Recognition of a phytanoyl-CoA dioxygenase family protein by a minibinder

A phenylalanine projects from one strand of the target, offering a broad aromatic face to a helix laid across it. The target is a phytanoyl-CoA dioxygenase family protein from a Pseudomonadales bacterium, and its partner is a 78-residue minibinder. All the structures and effects described here are computed, and none has been confirmed by experiment.

Target sequence: MPGDNAERRDWHVDLPRLPSNCLVGIQVFTFLSDVVPGGGGTLVVAGSHRLLNNGSRVRSRNIKNRLRRLPYFRELMSRESVDRERFLTEPGTAQDPDEGDVSLQVVELCGQPGDVYLTDMRLLHTLAPNATNEPRVMLTHRFVIEEFAHALWDE

Starting binder: MSRRIDFNKDRGENFIALLSDDVSVEDLKSLIKAAIKELEKSKSPPGKRAIKNLRKILEELDEEDGNGRMTIKVITVR

A model of the two together, with the target as the first chain:
Amino acid sequence: MPGDNAERRDWHVDLPRLPSNCLVGIQVFTFLSDVVPGGGGTLVVAGSHRLLNNGSRVRSRNIKNRLRRLPYFRELMSRESVDRERFLTEPGTAQDPDEGDVSLQVVELCGQPGDVYLTDMRLLHTLAPNATNEPRVMLTHRFVIEEFAHALWDE
Amino acid sequence: MSRRIDFNKDRGENFIALLSDDVSVEDLKSLIKAAIKELEKSKSPPGKRAIKNLRKILEELDEEDGNGRMTIKVITVR
């Protein structure tokens, strides 16, 4: 859209491959500055890991295509979606053959210096725009269970 | 059914979020300990506070049955 700036949300999962049915690692977000709503915190889709918790390994680039088949993610990932505030306030659901109805909620990671979020590395997430005049300063660290590290990167 | 922990509700402080089913408590503890070790390299006040928060999470996990599996939900920061 001509009125959109260059800021696009690129929803993704950081792992190159997702093993099934288990926690393989966490991403830890640590705030070094205040990050208020609209201040550029990471957006995470709570529950999305359950839609990726199936019995087959899937490359992360294929994950988005699978998710876009579901109405919730089709709208969330659409360039035409302008009602981003609705996703932040209203839960959604998606049907999964193995998990049944999966509750979904977009969460903006906000906090004060020293606040910490622990997230499943399988969660779908993206950067959010910083609509404030203050810089956002966060640390991110990723930790993988050693026994799964081999499975995550081999093809 | 997996067990659930609501860290934010129980602490009155900042938040959490960890969303997973079938989480091994031992594996989660190992990951949190690794995060603490990495954050200890930073000597900043926010880093020290983050370590304190992570240690509180470890205390909650020590009160679980050590071999259980659990589900942790994203907790909205107030």

The phenylalanine is target F143, and L31, A34, A35 and E38 of the binder's first helix gather around it. The binder's second helix passes target P113 and G114, while a binder strand pairs with the target strand bearing L118. Each trial is compared with the working design, the best binder up to that point.

The first trial makes the edit S24D, at a binder loop serine with no steady hold on the target. According to the prediction, the edit makes the binder better at holding the target, and it is carried into the working design. The aspartate finds no lasting partner either. The binder settles differently and its V74 leaves target A46, but the contacts do not explain the gain.

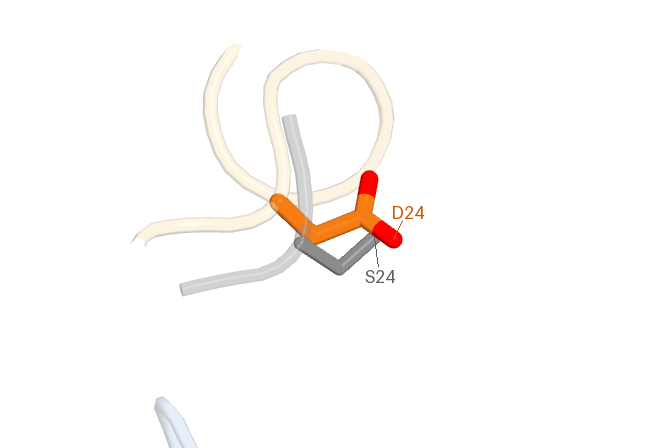
The S24D edit, with no target residue near enough to draw; close-ups show the old side chain in gray, the new one in orange and target residues in blue. Here and below, any dashes link polar atoms that lie close in one sampled model; the text counts only contacts that most of the models share.

A50E alters an alanine of the second helix that rests against target G114. The variant is predicted to be less able to bind and is set aside. No reliable arrangement of the complex emerges. A glycine lets a helix approach closely, and a long, charged glutamate probably cannot fit the space left between them.

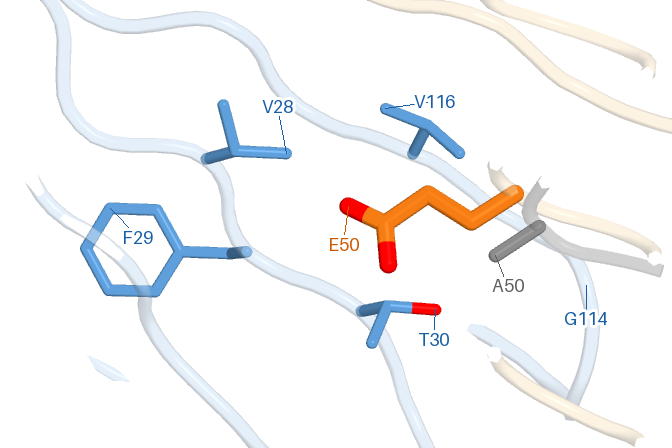
A50E with target V28, F29, T30, G114 and V116.

L19P/V77Y changes two binder loop residues. L19 grazes target I26, L118, T119 and D120, while V77 has no regular contact. Think of the pair as a predicted downgrade to binding. P19 meets target L23 and D120, and Y77 stays free. In the rearranged complex, binder I16 gains target L109 and T119, but binder L18 trades its backbone hydrogen bond with target L118 for one with H49. Proline may disturb the neighboring strand pairing, though the two edits cannot be judged separately.

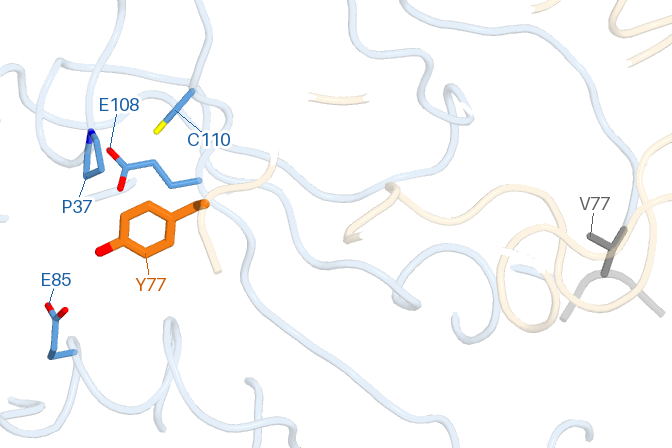
V77Y, with the old binder laid onto the new pose, near target P37, E85, E108 and C110.

A34D replaces a first-helix alanine lying against target F143. With this variant, binding is expected to stay level with the working design, which remains unchanged. The aspartate still touches the ring, although binder F15 slips away from target V116 and L118. Position 34 may sit far enough toward the rim for a charge to stay in water.

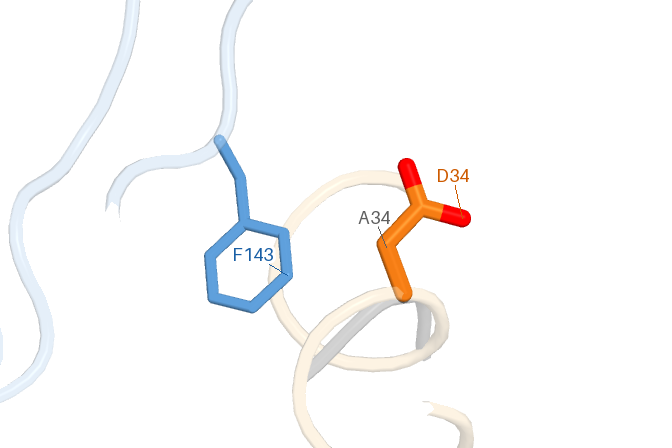
A34D beside target F143.

V74I adds a methylene group to a binder loop valine that now has no consistent target contact. The edit seems not to matter for predicted binding and is not kept. The isoleucine also lacks a partner, so its extra nonpolar surface presumably has nothing to cover. Binder F15 again leaves target L118, without evident cost.

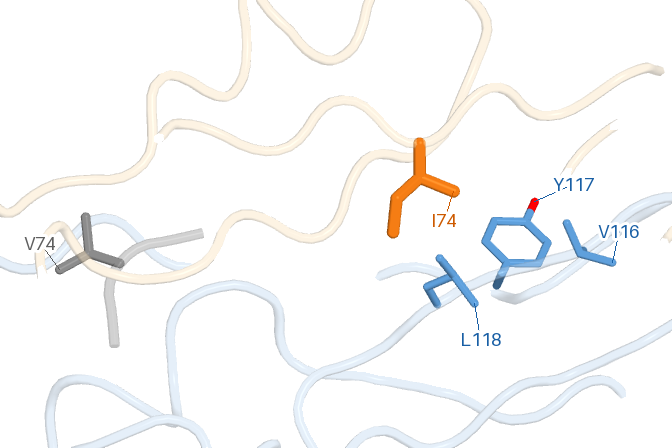
V74I, with the old binder laid onto the new pose, near target V116, Y117 and L118.

A35I enlarges another first-helix alanine that touches target F143. When it is introduced, the modelled complex is weaker, and the alanine stays. The binder has no dependable placement. Isoleucine branches right beside the backbone, and that bulk may keep the helix from seating against the ring.

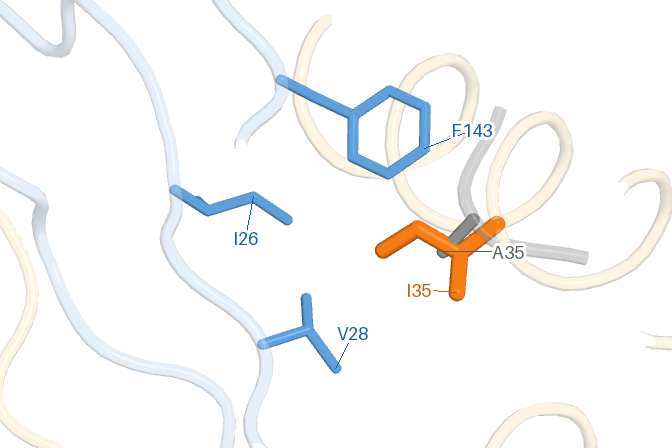
A35I with target I26, V28 and F143.

L19A shortens the binder leucine that brushes target I26, L118, T119 and D120. The prediction has this binder worse at holding the target, so the edit is dropped. How the two proteins would meet becomes uncertain. Such light contacts hardly account for the loss, but the leucine may support the end of the binder strand in a way that neither alanine nor proline can.

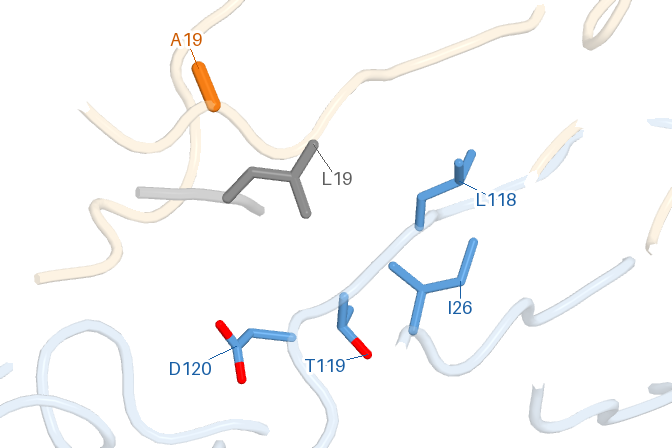
L19A with target I26, L118, T119 and D120.

A35I/N53K combines an edit at the alanine against target F143 with one at a second-helix asparagine that hydrogen bonds to the backbone of target G114. The variant is computed to be less able to bind, and neither edit is retained. This time a complex does form, in a shifted position. I35 reaches target V28 as well as F143, and K53 keeps the hydrogen bond while adding a salt bridge to target D115. Binder A17 and L39 also gain contacts. More contacts need not mean a better fit, and crowding at position 35 could explain both trials containing the isoleucine.

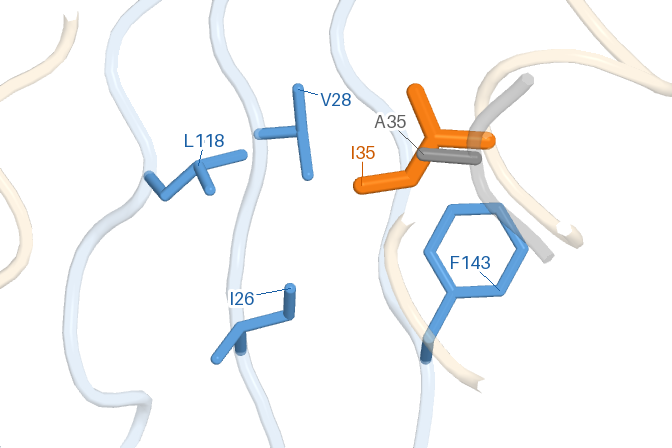
A35I, in the A35I/N53K variant, with target I26, V28, L118 and F143.

E38P substitutes a first-helix glutamate that leans on target H141 and F143. It counts as a neutral edit for predicted binding, and the working design stands. The proline only skims F143 and no longer reaches H141. Since proline also lacks the backbone NH that a helix normally uses, this tolerance suggests that the interface asks little of position 38.

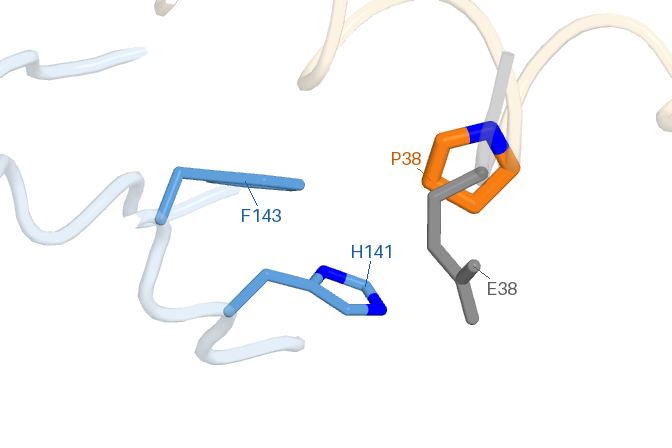
E38P beside target H141 and F143.

I16L/P46M changes two parts of the binder. I16, in the strand, lies against target Y117 and shares backbone hydrogen bonding with target L118, while P46, in the second helix, touches target L32 and P113. Binding is expected to decrease relative to the working design, and the pair is discarded. No convincing bound structure results. Leucine favors a strand less than isoleucine does, and methionine is longer and more flexible than proline, so either edit could be responsible.

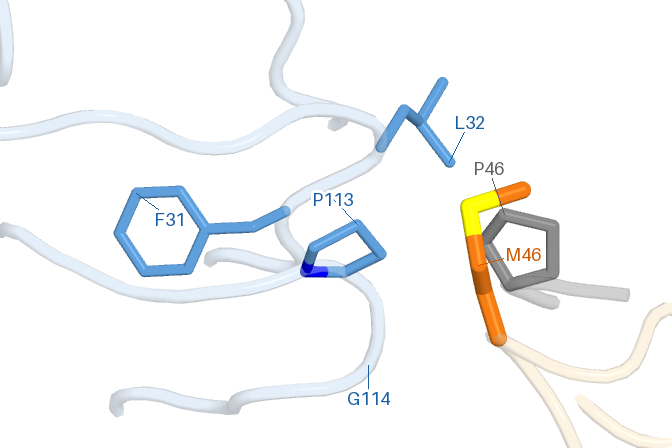
P46M with target F31, L32, P113 and G114.

N14I alters the loop residue just before the binder strand, which in the working design only lightly touches target Q112, D115 and V116. The edit seems to hurt predicted binding and is left behind. The isoleucine brushes D115 and V116. As the binder moves, its L28 gains target L23, but its F15 loses target V116 and L118, and its L18 loses target T119. A branched, oily side chain may be a poor neighbor for the charged D115, unsettling the adjoining strand.

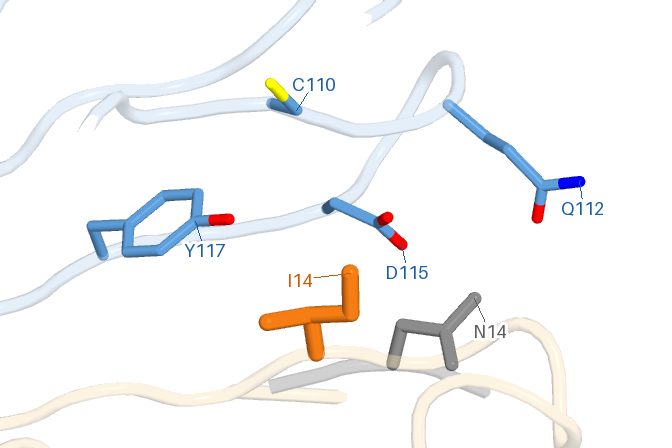
N14I with target C110, Q112, D115 and Y117.

N14P/S42Y changes the same asparagine, with its faint contacts, along with a binder loop serine that has no steady partner. When both are introduced, the complex is predicted to be tighter, and both enter the working design. P14 makes no lasting contact, whereas Y42 reaches target L139. Binder V23 and L39 settle against target L23 and T30, respectively, and binder F15 lets go of target V116 and L118. The tyrosine may extend the nonpolar interface and the proline may stiffen the approach to the strand, but neither can be credited alone.

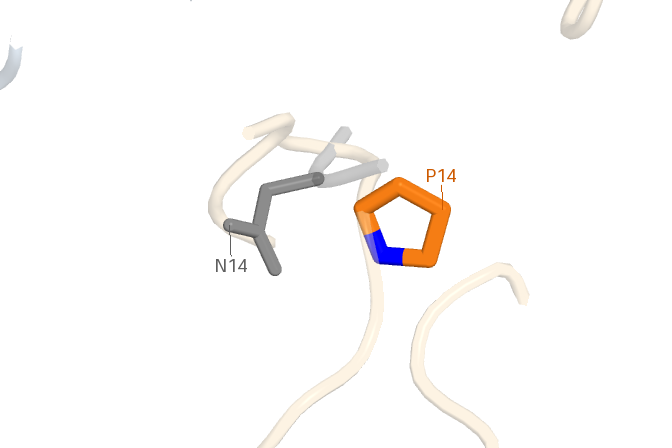
N14P, with the old binder laid onto the new pose and no target residue near enough to draw.

R49K replaces a second-helix arginine that touches target G114, hydrogen bonds to the backbone of P113 and forms a salt bridge with D115. According to the prediction, the binder is no better or worse at holding the target, and the arginine remains. Lysine keeps only the G114 contact. The lost polar interactions are probably worth little, as is common where water competes for the same groups.

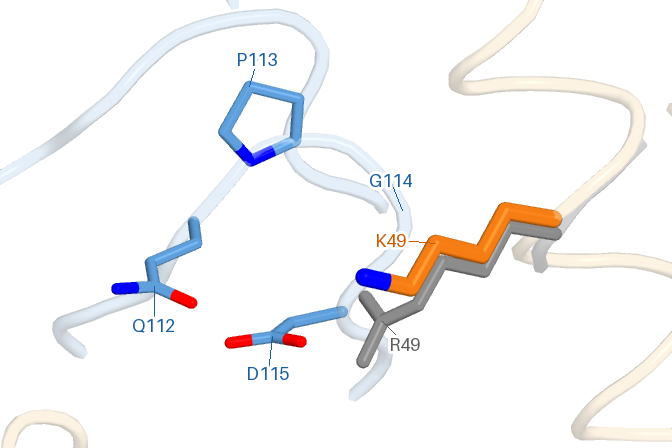
R49K with target Q112, P113, G114 and D115.

V23A trims a binder loop valine that rests on target L23. The variant is predicted to be just as able to bind and is not adopted. The binder repositions, and the alanine scarcely reaches the leucine. This small nonpolar contact appears dispensable.

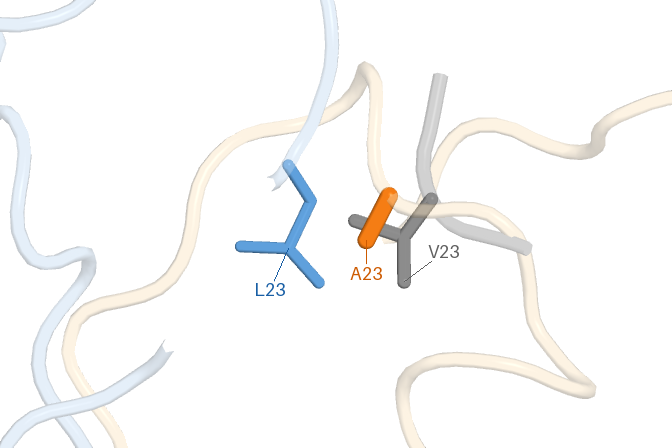
V23A beside target L23.

D21E lengthens a binder loop aspartate that lies along target R50 and forms a salt bridge with it. Think of this as a neutral edit in the prediction, leaving the working design as it is. Glutamate preserves the salt bridge without the close packing. The flexible arginine can presumably meet a carboxylate at either reach.

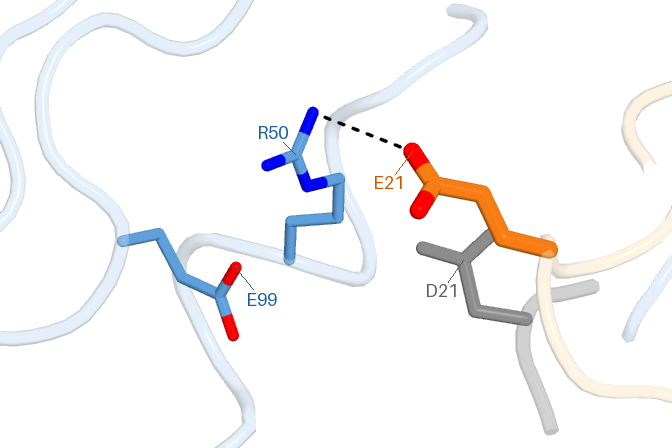
D21E with target R50 and E99.

L18A shortens a binder strand leucine that touches target T119 and L123 and hydrogen bonds through its backbone to target L118. Binding is expected to stay level, and the leucine is kept. The alanine makes only glancing contact with target G47, H49, D120 and L123. Binder S20 loses a hydrogen bond to target D120, and binder V23 leaves target L23. The contacts do not explain why these losses cost so little.

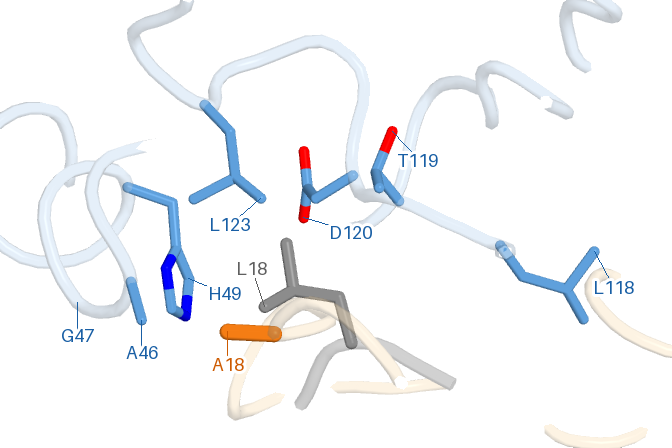
L18A with target A46, G47, H49, L118, T119, D120 and L123.

R49Q/A50P changes adjacent residues of the second helix. Both touch target G114, and the arginine also bonds to target P113 and D115. The pair seems to hurt predicted binding severely and is rejected. Q49 retains only G114, P50 touches target T30 and G114, and binder Y42 gains target H141. R49K gave up the same polar bonds harmlessly, so suspicion falls on the proline, which could distort the helix at its close approach. Glutamine also removes a positive charge, however, and may share the blame.

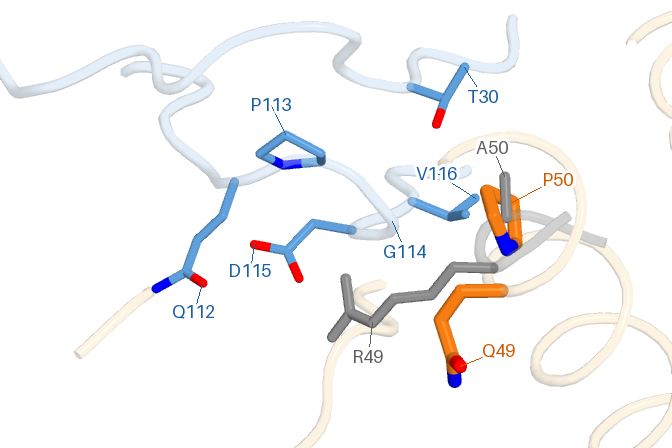
R49Q/A50P with target T30, Q112, P113, G114, D115 and V116.

L18V puts valine in place of the binder leucine that pairs with target L118 and touches T119 and L123. With it, the modelled complex is no different in strength, and the edit is not carried forward. V18 contacts target A46 and L123 and makes backbone hydrogen bonds with L118 and D120, while binder S20 and V23 lose the same contacts as with alanine. Taken together, the variants suggest that side-chain size matters little here.

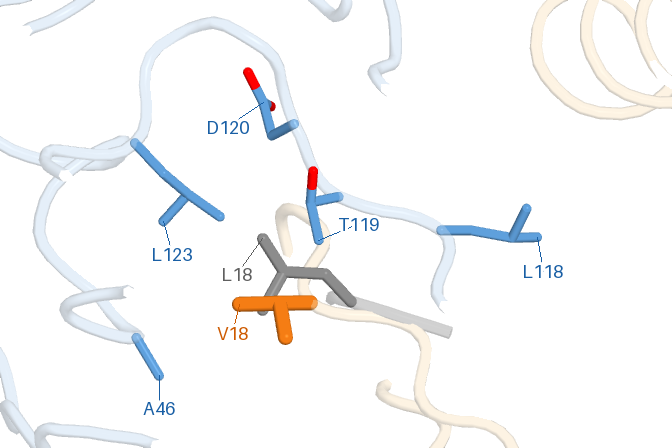
L18V with target A46, L118, T119, D120 and L123.

F15V replaces a binder strand phenylalanine that no longer has a steady contact in the working design. According to the prediction, the edit makes the binder better at holding the target, and it is kept. The valine nestles against target L118, and binder P14 gains a backbone hydrogen bond with target V116, although binder N53 loses its bond to target G114. Compact and well suited to strands, valine probably lets the two backbones pair more closely than the bulky ring did.

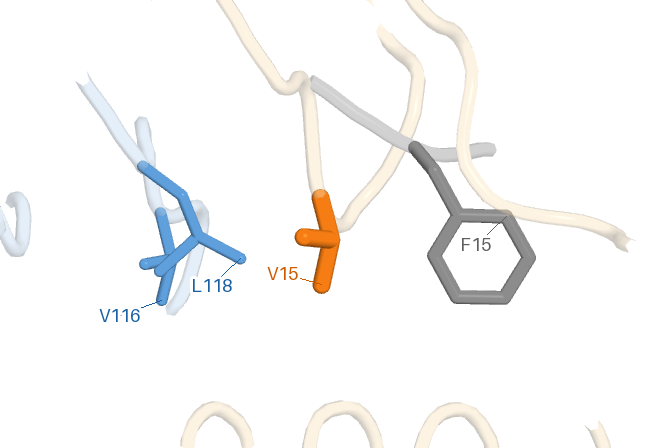
F15V with target V116 and L118.

The best design overall carries N14P/F15V/S24D/S42Y. It is predicted to bind far better than the starting binder, and its interface is modelled with confidence.

Final binder: MSRRIDFNKDRGEPVIALLSDDVDVEDLKSLIKAAIKELEKYKSPPGKRAIKNLRKILEELDEEDGNGRMTIKVITVR

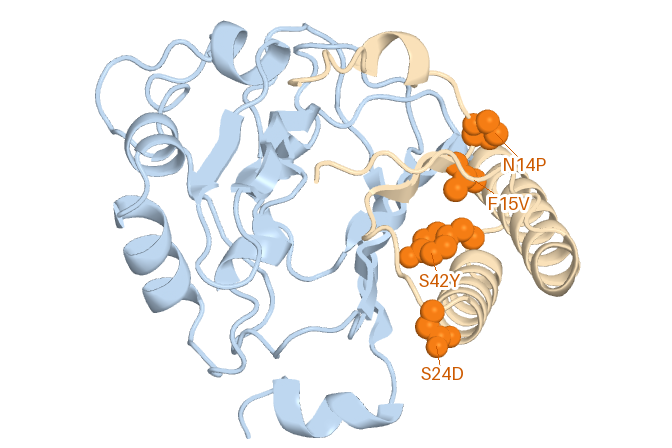
The whole final complex, with the target in pale blue, the binder in pale orange and the side chains that differ from the start as orange spheres.

For this target, the predictions favor a binder strand paired with the target backbone from V116 to D120, with a compact valine at binder position 15, isoleucine retained at 16 and leucine at 19. Nonpolar side chains cover the neighboring surface: binder L31 spans target G25, I26 and F143 through I145, and binder I32 and L54 meet target L118, although these three are never varied. Proline at 14 and tyrosine at 42, which reaches target L139, are favored as a pair, and aspartate at 24 is favored for no visible reason.

Where the helices come closest, the predictions favor alanine, at binder position 35 against target F143 and at 50 against target G114. Binder positions 18, 21, 23, 34, 38 and 74 tolerate the replacements tried, as does 49 with lysine. The changes to avoid are bulk at 35, glutamate or probably proline at 50, isoleucine at 14, loss of the leucine at 19, and the combination I16L/P46M.